How does a helical binder grip a β-sheet face where greasy patches lie among acidic and basic side chains? It has to cover the nonpolar surface without stranding the charges beside it. That was the problem posed by our target, a DUF1579 domain-containing protein.

The target sequence was: MAQDHLAASSPLPEHARLSAFAGEWDGEEMVFPSRWTAGGPATSRTVARMDLNGFYLIQDSVQMRDGKQVFATHGLFTYDRDDRTYKLFWYDSLGYTPPSPASGGWVGNTLTLVRGSLRGNARHVYEIINEDSYSLKIQFSPDAEGWADVLTGVYRRIH

The starting design, an 86-residue minibinder, was: GESEEERRRRKREEAKKEVKKLMESLAKKYPDLSDEFTTMFDENYDSMVDYLANSSPEDREEYIRQFKRFVRRLAEVERERAERRA

Backbone model:
Amino acid sequence: MAQDHLAASSPLPEHARLSAFAGEWDGEEMVFPSRWTAGGPATSRTVARMDLNGFYLIQDSVQMRDGKQVFATHGLFTYDRDDRTYKLFWYDSLGYTPPSPASGGWVGNTLTLVRGSLRGNARHVYEIINEDSYSLKIQFSPDAEGWADVLTGVYRRIH
Amino acid sequence: GESEEERRRRKREEAKKEVKKLMESLAKKYPDLSDEFTTMFDENYDSMVDYLANSSPEDREEYIRQFKRFVRRLAEVERERAERRA
């Protein structure tokens, strides 16, 4: 068997583009009110790295409120060369079984990833502002036609 | 005196005034904030009022400090976006 399959398994520029999010980040966040929380300002610390031969960005974040950890996430970002979309596998400290991954892509400096589920639709909107700053909106829509903010965050790289 | 219902109503009205003053002050201080700020205010207004009306003075001061810090950082991001476009 030719080894073309193995040689073609090297990371693509699309995988490498995710490295913009790698590093350590200090976050200022606003959580919007819902039936589950009153919402309000929070802070966060995010650590992310390229891993698994450069095919994945592994991201861990902890949200703090009133000096206490109140939420944590583990995200796995990649580029799916079979369908040519970015994927986000998102896990959180609320104990829900993760649904299908979110998928999407870049428009300019903005990476938008959308996931449907029985509970409605979630959208993650990451905007690269410069090499040391990005923002995030997490949004929800029961029908994918109108989107409400769940979280807005701005992040600055820690050096 | 004042009934419990009248007390809760009074505290809520006081909190409404405090939130309105805070938002007006921030809007003047950061005039370059976008429609995102207006939307954020509208979506969070009731929860901010409820929290402030039912919080100790120390917790109110901390919440307001954290909210001001978030808005300042949001305004910094808007300026960074403008620099990127320039």
């Amino acid at each position: 068997m030719a080894q073309d399959h193995l040689a073609a398994s090297s990371p693509l520029p699309e995988h490498a583009r995710l490295s913009a999010f790698a590093g350590e980040w200090d976050g200022e966040e606003m959580v919007f009110p819902s039936r589950w929380t009153a919402g309000g300002p929070a802070t966060s610390r995010t650590v992310a790295r390229m891993d698994l031969n450069g095919f994945y960005l592994i991201q861990d974040s902890v949200q703090m409120r009133d000096g206490k950890q109140v939420f944590a996430t583990h995200g796995l970002f990649t580029y799916d060369r079979d369908d040519r979309t970015y994927k986000l596998f998102w896990y959180d400290s609320l104990g829900y079984t993760p649904p299908s991954p979110a998928s999407g892509g870049w428009v300019g400096n903005t990476l938008t990833l959308v996931r449907g589920s029985l509970r409605g639709n979630a959208r993650h909107v990451y905007e690269i502002i410069n090499e040391d700053s990005y923002s995030l909106k997490i949004q929800f829509s029961p029908d994918a036609e109108g989107w409400a903010d769940v979280l807005t965050g701005v992040y600055r790289r820690i050096h | 005196g004042e009934s419990e219902e009248e007390r809760r109503r009074r505290k809520r009205e006081e909190a409404k005034k405090e939130v309105k003053k805070l938002m007006e002050s921030l809007a003047k201080k950061y005039p370059d904030l976008s429609d995102e700020f207006t939307t954020m205010f509208d979506e969070n207004y009731d929860s901010m009022v409820d929290y402030l009306a039912n919080s100790s003075p120390e917790d109110r001061e901390e919440y307001i400090r954290q909210f001001k810090r978030f808005v300042r950082r949001l305004a910094e991001v808007e300026r960074e976006r403008a620099e990127r476009r320039a």

Its second and third helices lay against the sheet and nearby loops. Every structure and binding outcome here was a prediction from a modelled interface, and none was measured. Each candidate was built from, and compared with, the best design so far, the incumbent.

The first candidate combined E43→T, R69→K, F70→R and R73→K. The binder's E43 had touched the target's F32, near D149. R69 had formed a salt bridge with the target's E28, F70 had covered E28 through M30, and R73 had rested against E28 and R156. Predicted affinity fell steeply, and no reliable pose emerged. Replacing the central aromatic ring with a charge was a plausible cause, though untested alone.

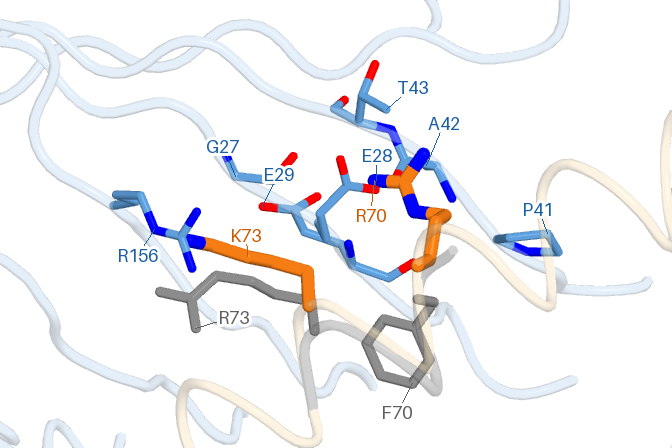
F70→R and R73→K are overlaid on the earlier pose near the target's E28, E29 and R156, with old side chains gray, new ones orange and target residues blue. In every panel, a dashed line is a polar contact in that particular model; the description keeps to bonds found in a majority of the models.

Next came R81→F, on the third helix. This arginine had paired with the target's E127, hydrogen-bonded to S135 and leaned on I129. The modelled interface deteriorated badly, leaving the binder's placement uncertain. A ring could offer packing, but presumably nothing to replace the polar bonds.

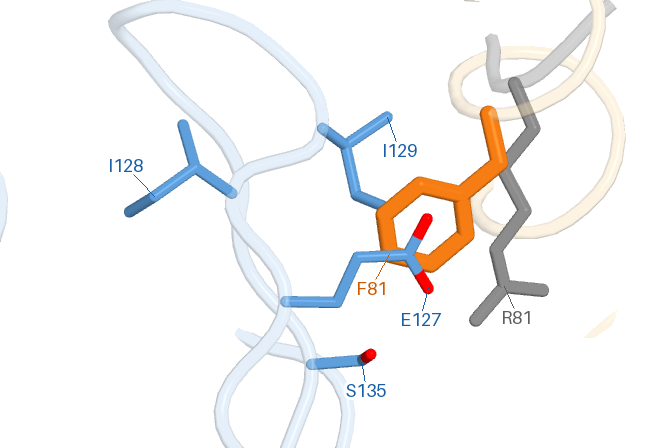
R81→F is overlaid on the earlier pose beside the target's E127, I129 and S135.

R81→V put a small, branched side chain in place of the same arginine. Predicted affinity was again far lower, with no trustworthy pose. Since large and small hydrophobes fared alike, the position probably needed arginine's charge and hydrogen bonding.

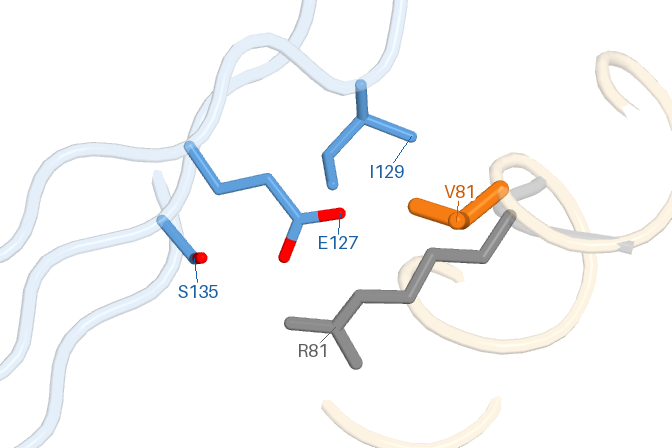
R81→V is overlaid on the earlier pose near the target's E127, I129 and S135.

On the second helix, E43→K reversed a charge that had sat against the target's F32 and close to D149. The modelled interaction got stronger, and this candidate became the incumbent. The lysine only grazed D149, so the benefit likely came from relieving repulsion between acids.

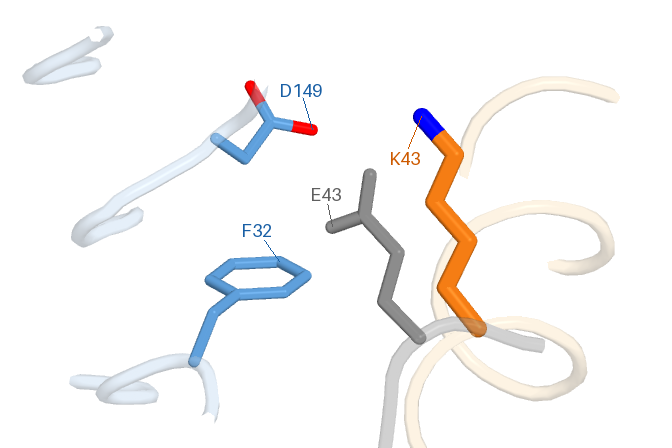
E43→K is shown with the target's F32 and D149.

E62→R reversed another charge, on the third helix near the target's D66. It was predicted to be neutral and was not kept. The arginine settled against D66, while the binder's Y51 gained a hydrogen bond to D66 and its S47 another to the target's A38 backbone. Why these brought no benefit was unclear.

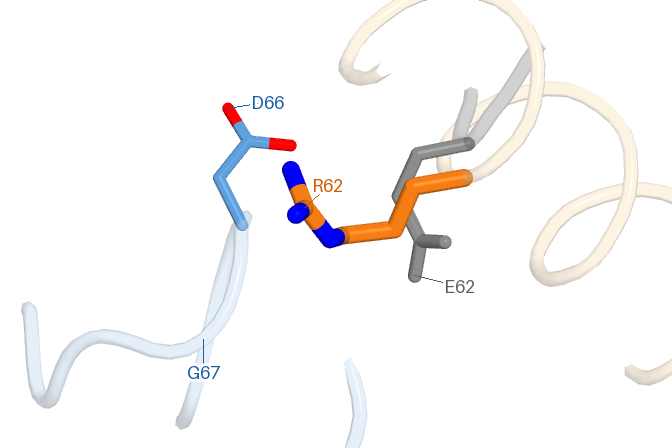
E62→R is shown beside the target's D66 and G67.

E80→I replaced a glutamate that had hydrogen-bonded to the target's S133 and paired with R156. Predicted affinity fell, and the incumbent stayed. Isoleucine found the target's I129, but that nonpolar contact apparently could not repay the lost polar ones.

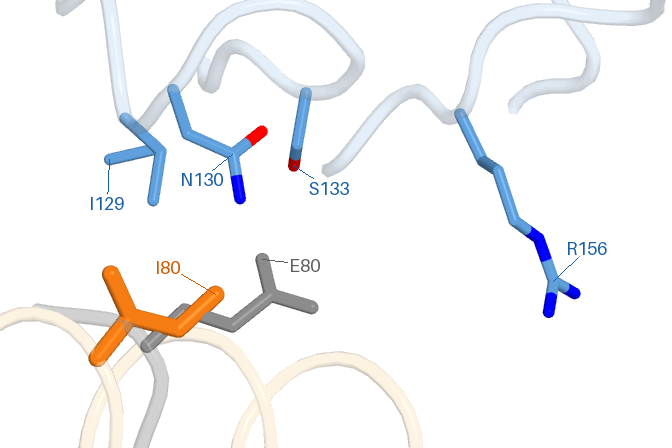
E80→I is shown among the target's I129, N130, S133 and R156.

Another candidate carried D59→E, R69→K, L74→I and R81→E. The binder's D59 had lacked a steady partner and L74 had just brushed the target's V154, whereas R69 and R81 had bridged to E28 and E127. The set was predicted to be severely deleterious, and gave no dependable pose. An acid facing E127 was the obvious suspect, given the earlier results at position 81, but the other mutations could have contributed.

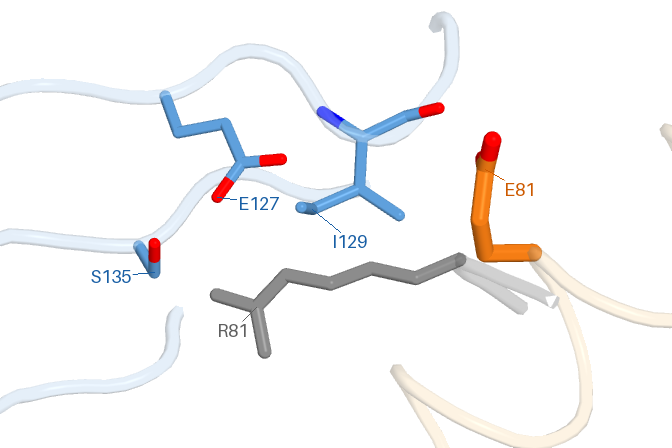
R81→E is overlaid on the earlier pose by the target's E127, I129 and S135.

Then came Y63→S, F67→E, E76→Q and R84→Q. The binder's Y63 had covered the target's G40 and P41, and F67 had rested on M30. E76 had paired with the target's R156, and R84 with E127, also bonding to the I128 backbone. The modelled interaction got much weaker, and the pose became unreliable. Stripping away aromatic packing and putting an acid beside methionine may have been responsible.

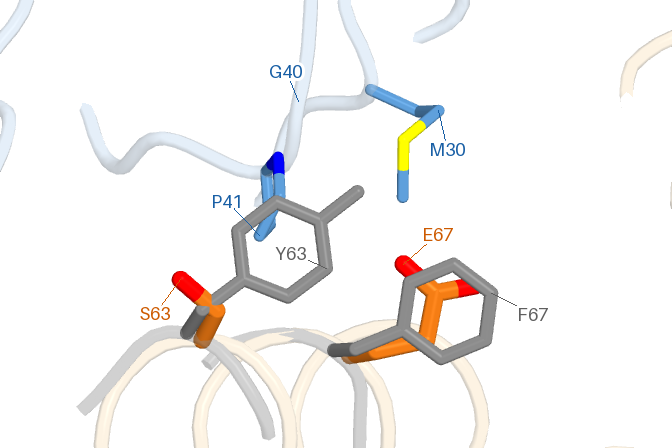
F67→E and Y63→S are overlaid on the earlier pose near the target's M30, G40 and P41.

V77→L enlarged a side chain nestled against the target's I129 and V154. Predicted affinity held level, so the incumbent remained. Leucine kept those contacts and reached the target's S135, while the binder's R81 lost its hydrogen bond to that serine, perhaps an even trade.

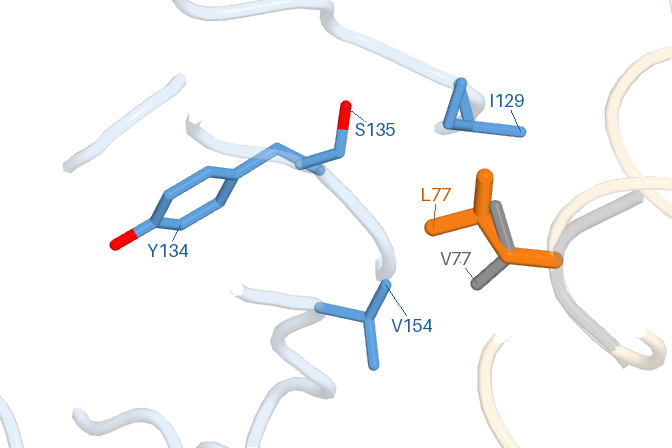
V77→L is shown with the target's I129, S135 and V154.

R73→W, E76→K, V77→S and R84→Y arrived together. In the incumbent, R73 had bridged to the target's D26 and E28 and bonded to the D26 backbone. E76 had paired with R156, V77 had touched I129 and V154, and R84 had engaged E127 and I128. The modelled interface was about as good as before, and nothing was carried forward.

Tryptophan spread across the target's D26 through E28, V154 and R156, with a backbone hydrogen bond involving R156. Tyrosine lay on I129 and N130, and the binder's R85 took over R84's polar partners. These gains may have offset serine's reduced packing and the lysine's like charge beside R156.

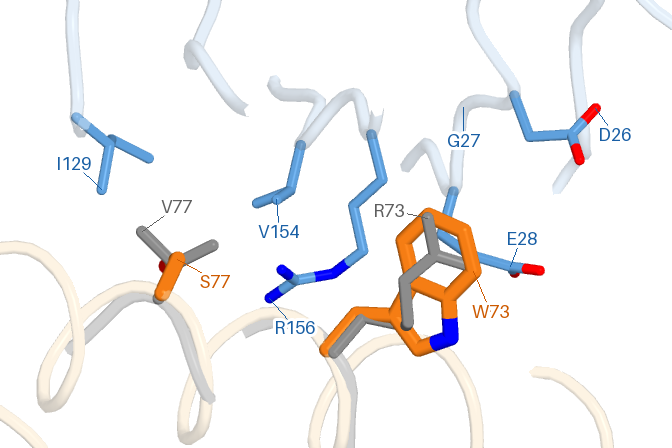
R73→W and V77→S are shown with the target's D26, E28, I129, V154 and R156.

The next candidate joined E36→N, Y63→F, E76→M and E80→I. The binder's E36 had paired with the target's K137, Y63 had covered G40 and P41, and E76 and E80 had paired with R156, the latter also bonding to S133. Predicted affinity was lower, and the set was dropped. Asparagine had no steady partner, phenylalanine kept only P41, methionine skimmed R156 and isoleucine moved onto I129. Lost salt bridges were a likely cost, consistent with E80→I alone.

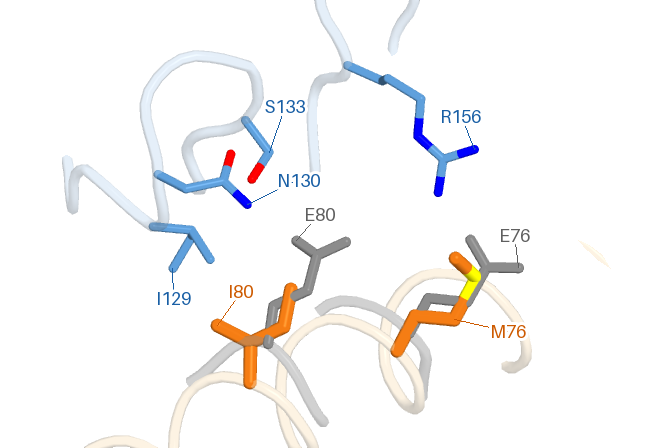
E80→I and E76→M are shown near the target's I129, S133 and R156.

Q66→G, F67→V, V77→L and R84→Q followed. The old residues had touched, respectively, the target's P41, M30, the I129 and V154 patch, and E127 with the I128 backbone. The modelled interface improved, making this the new incumbent.

Glycine hardly touched the target's P41, but valine reached both P41 and M30. Leucine kept the I129 and V154 contacts, and glutamine lay against N130. The binder's F70 also reached the target's T152, while R81 lost its bond to S135. The helix may have seated better, but no single mutation could take the credit, and V77→L alone had been neutral.

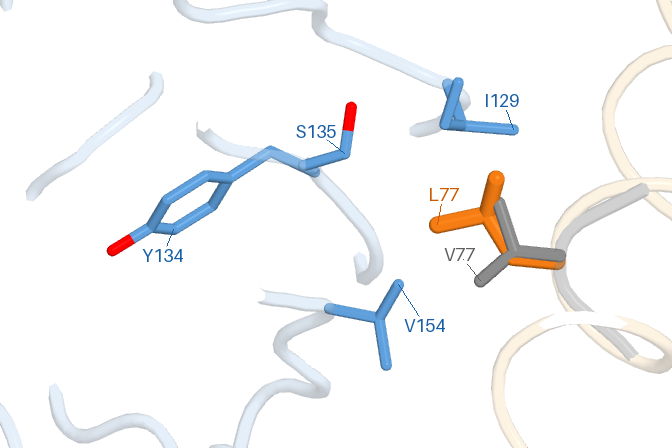
V77→L is shown with the target's I129, Y134, S135 and V154.

R73→I replaced the arginine that engaged the target's D26 and E28 while lying near the positive R156. Predicted affinity dropped sharply. Isoleucine touched E28 and V154, but made no polar bonds and missed D26. Since tryptophan had been tolerated alongside other mutations, reach and hydrogen bonding may have mattered more than charge itself.

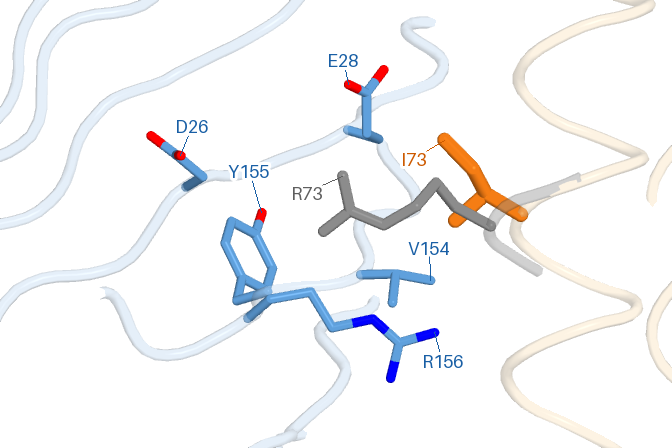
R73→I is shown among the target's D26, E28, V154 and R156.

V67→F restored the original ring where valine touched the target's M30 and P41. The reversal was predicted to be neutral, and valine stayed. Phenylalanine contacted only M30. Either hydrophobe seemed to serve, suggesting that F67→V alone had not driven the earlier gain.

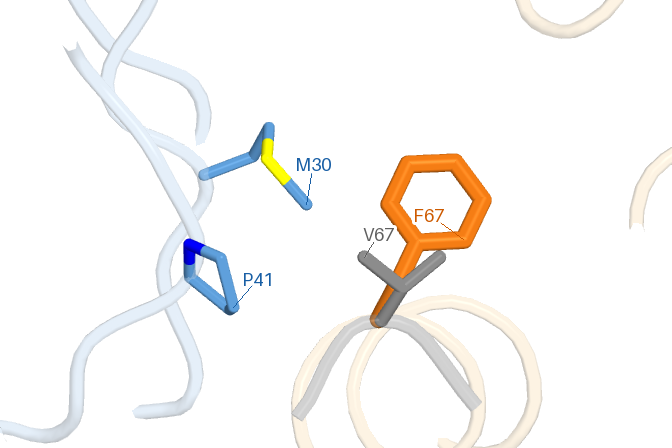
V67→F is shown beside the target's M30 and P41.

Back on the second helix, N44→M replaced a polar side chain resting on the target's F32. Predicted affinity rose, and the candidate took over as incumbent. Methionine stretched across the target's M30, F32 and P33, and the binder's K43 now lay on F32, although V67 lost touch with M30. A flexible hydrophobe probably suited this greasy patch better than an amide.

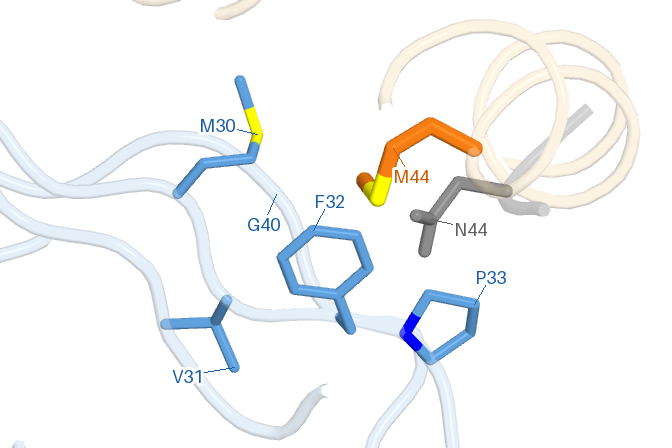
N44→M is shown against the target's M30, F32 and P33.

K11→R altered a first-helix residue with no steady target contact. The modelled interaction was essentially unchanged, and the mutation was not retained. The arginine found no lasting partner either. The binder's R73 lost its salt bridge to the target's E28, for no evident reason.

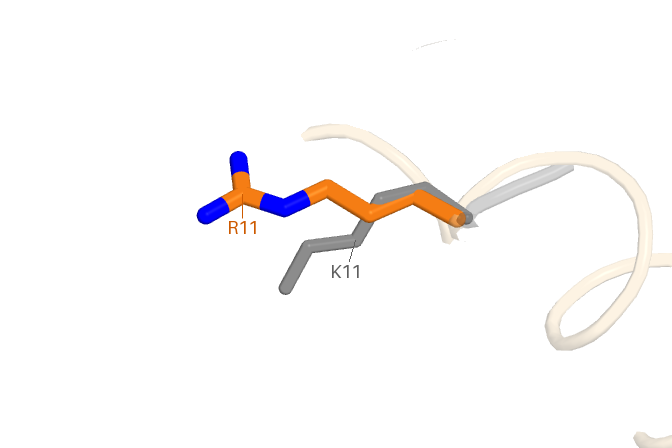
K11→R is shown with no target residue close enough to be drawn.

The best design overall therefore carried E43→K, N44→M, Q66→G, F67→V, V77→L and R84→Q. Its pose was modelled with confidence, and its predicted affinity was far higher than at the start.

Its sequence was: GESEEERRRRKREEAKKEVKKLMESLAKKYPDLSDEFTTMFDKMYDSMVDYLANSSPEDREEYIRGVKRFVRRLAELERERAEQRA

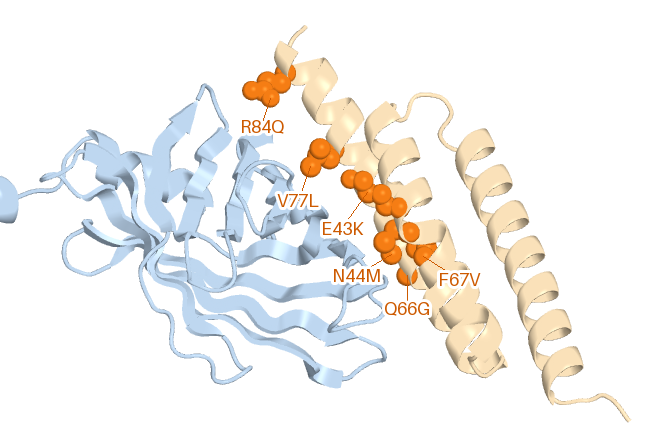
The final complex is shown with the target pale blue, the binder pale orange and side chains that differ from the start as orange spheres.

What did this target want? The predictions favored a nonpolar center: binder methionine at 44 over the target's M30, F32 and P33, and valine or phenylalanine at 67. Valine or leucine served at 77, over I129 and V154. The aromatics at 63 and 70 were retained, though never tested singly.

Around that center, the models favored complementary polar groups. These were binder arginine at 81 for the target's E127, a long hydrogen-bonding residue at 73 for D26 and E28, glutamate at 80 for S133, and lysine at 43, which ultimately paired with D149. The binder's E36, R69 and E76 supplied further salt bridges whose individual worth was unresolved. The changes to avoid, by these predictions, were an acid beside the target's D149, hydrophobes replacing the binder's R81 or E80, and a short, greasy side chain at 73.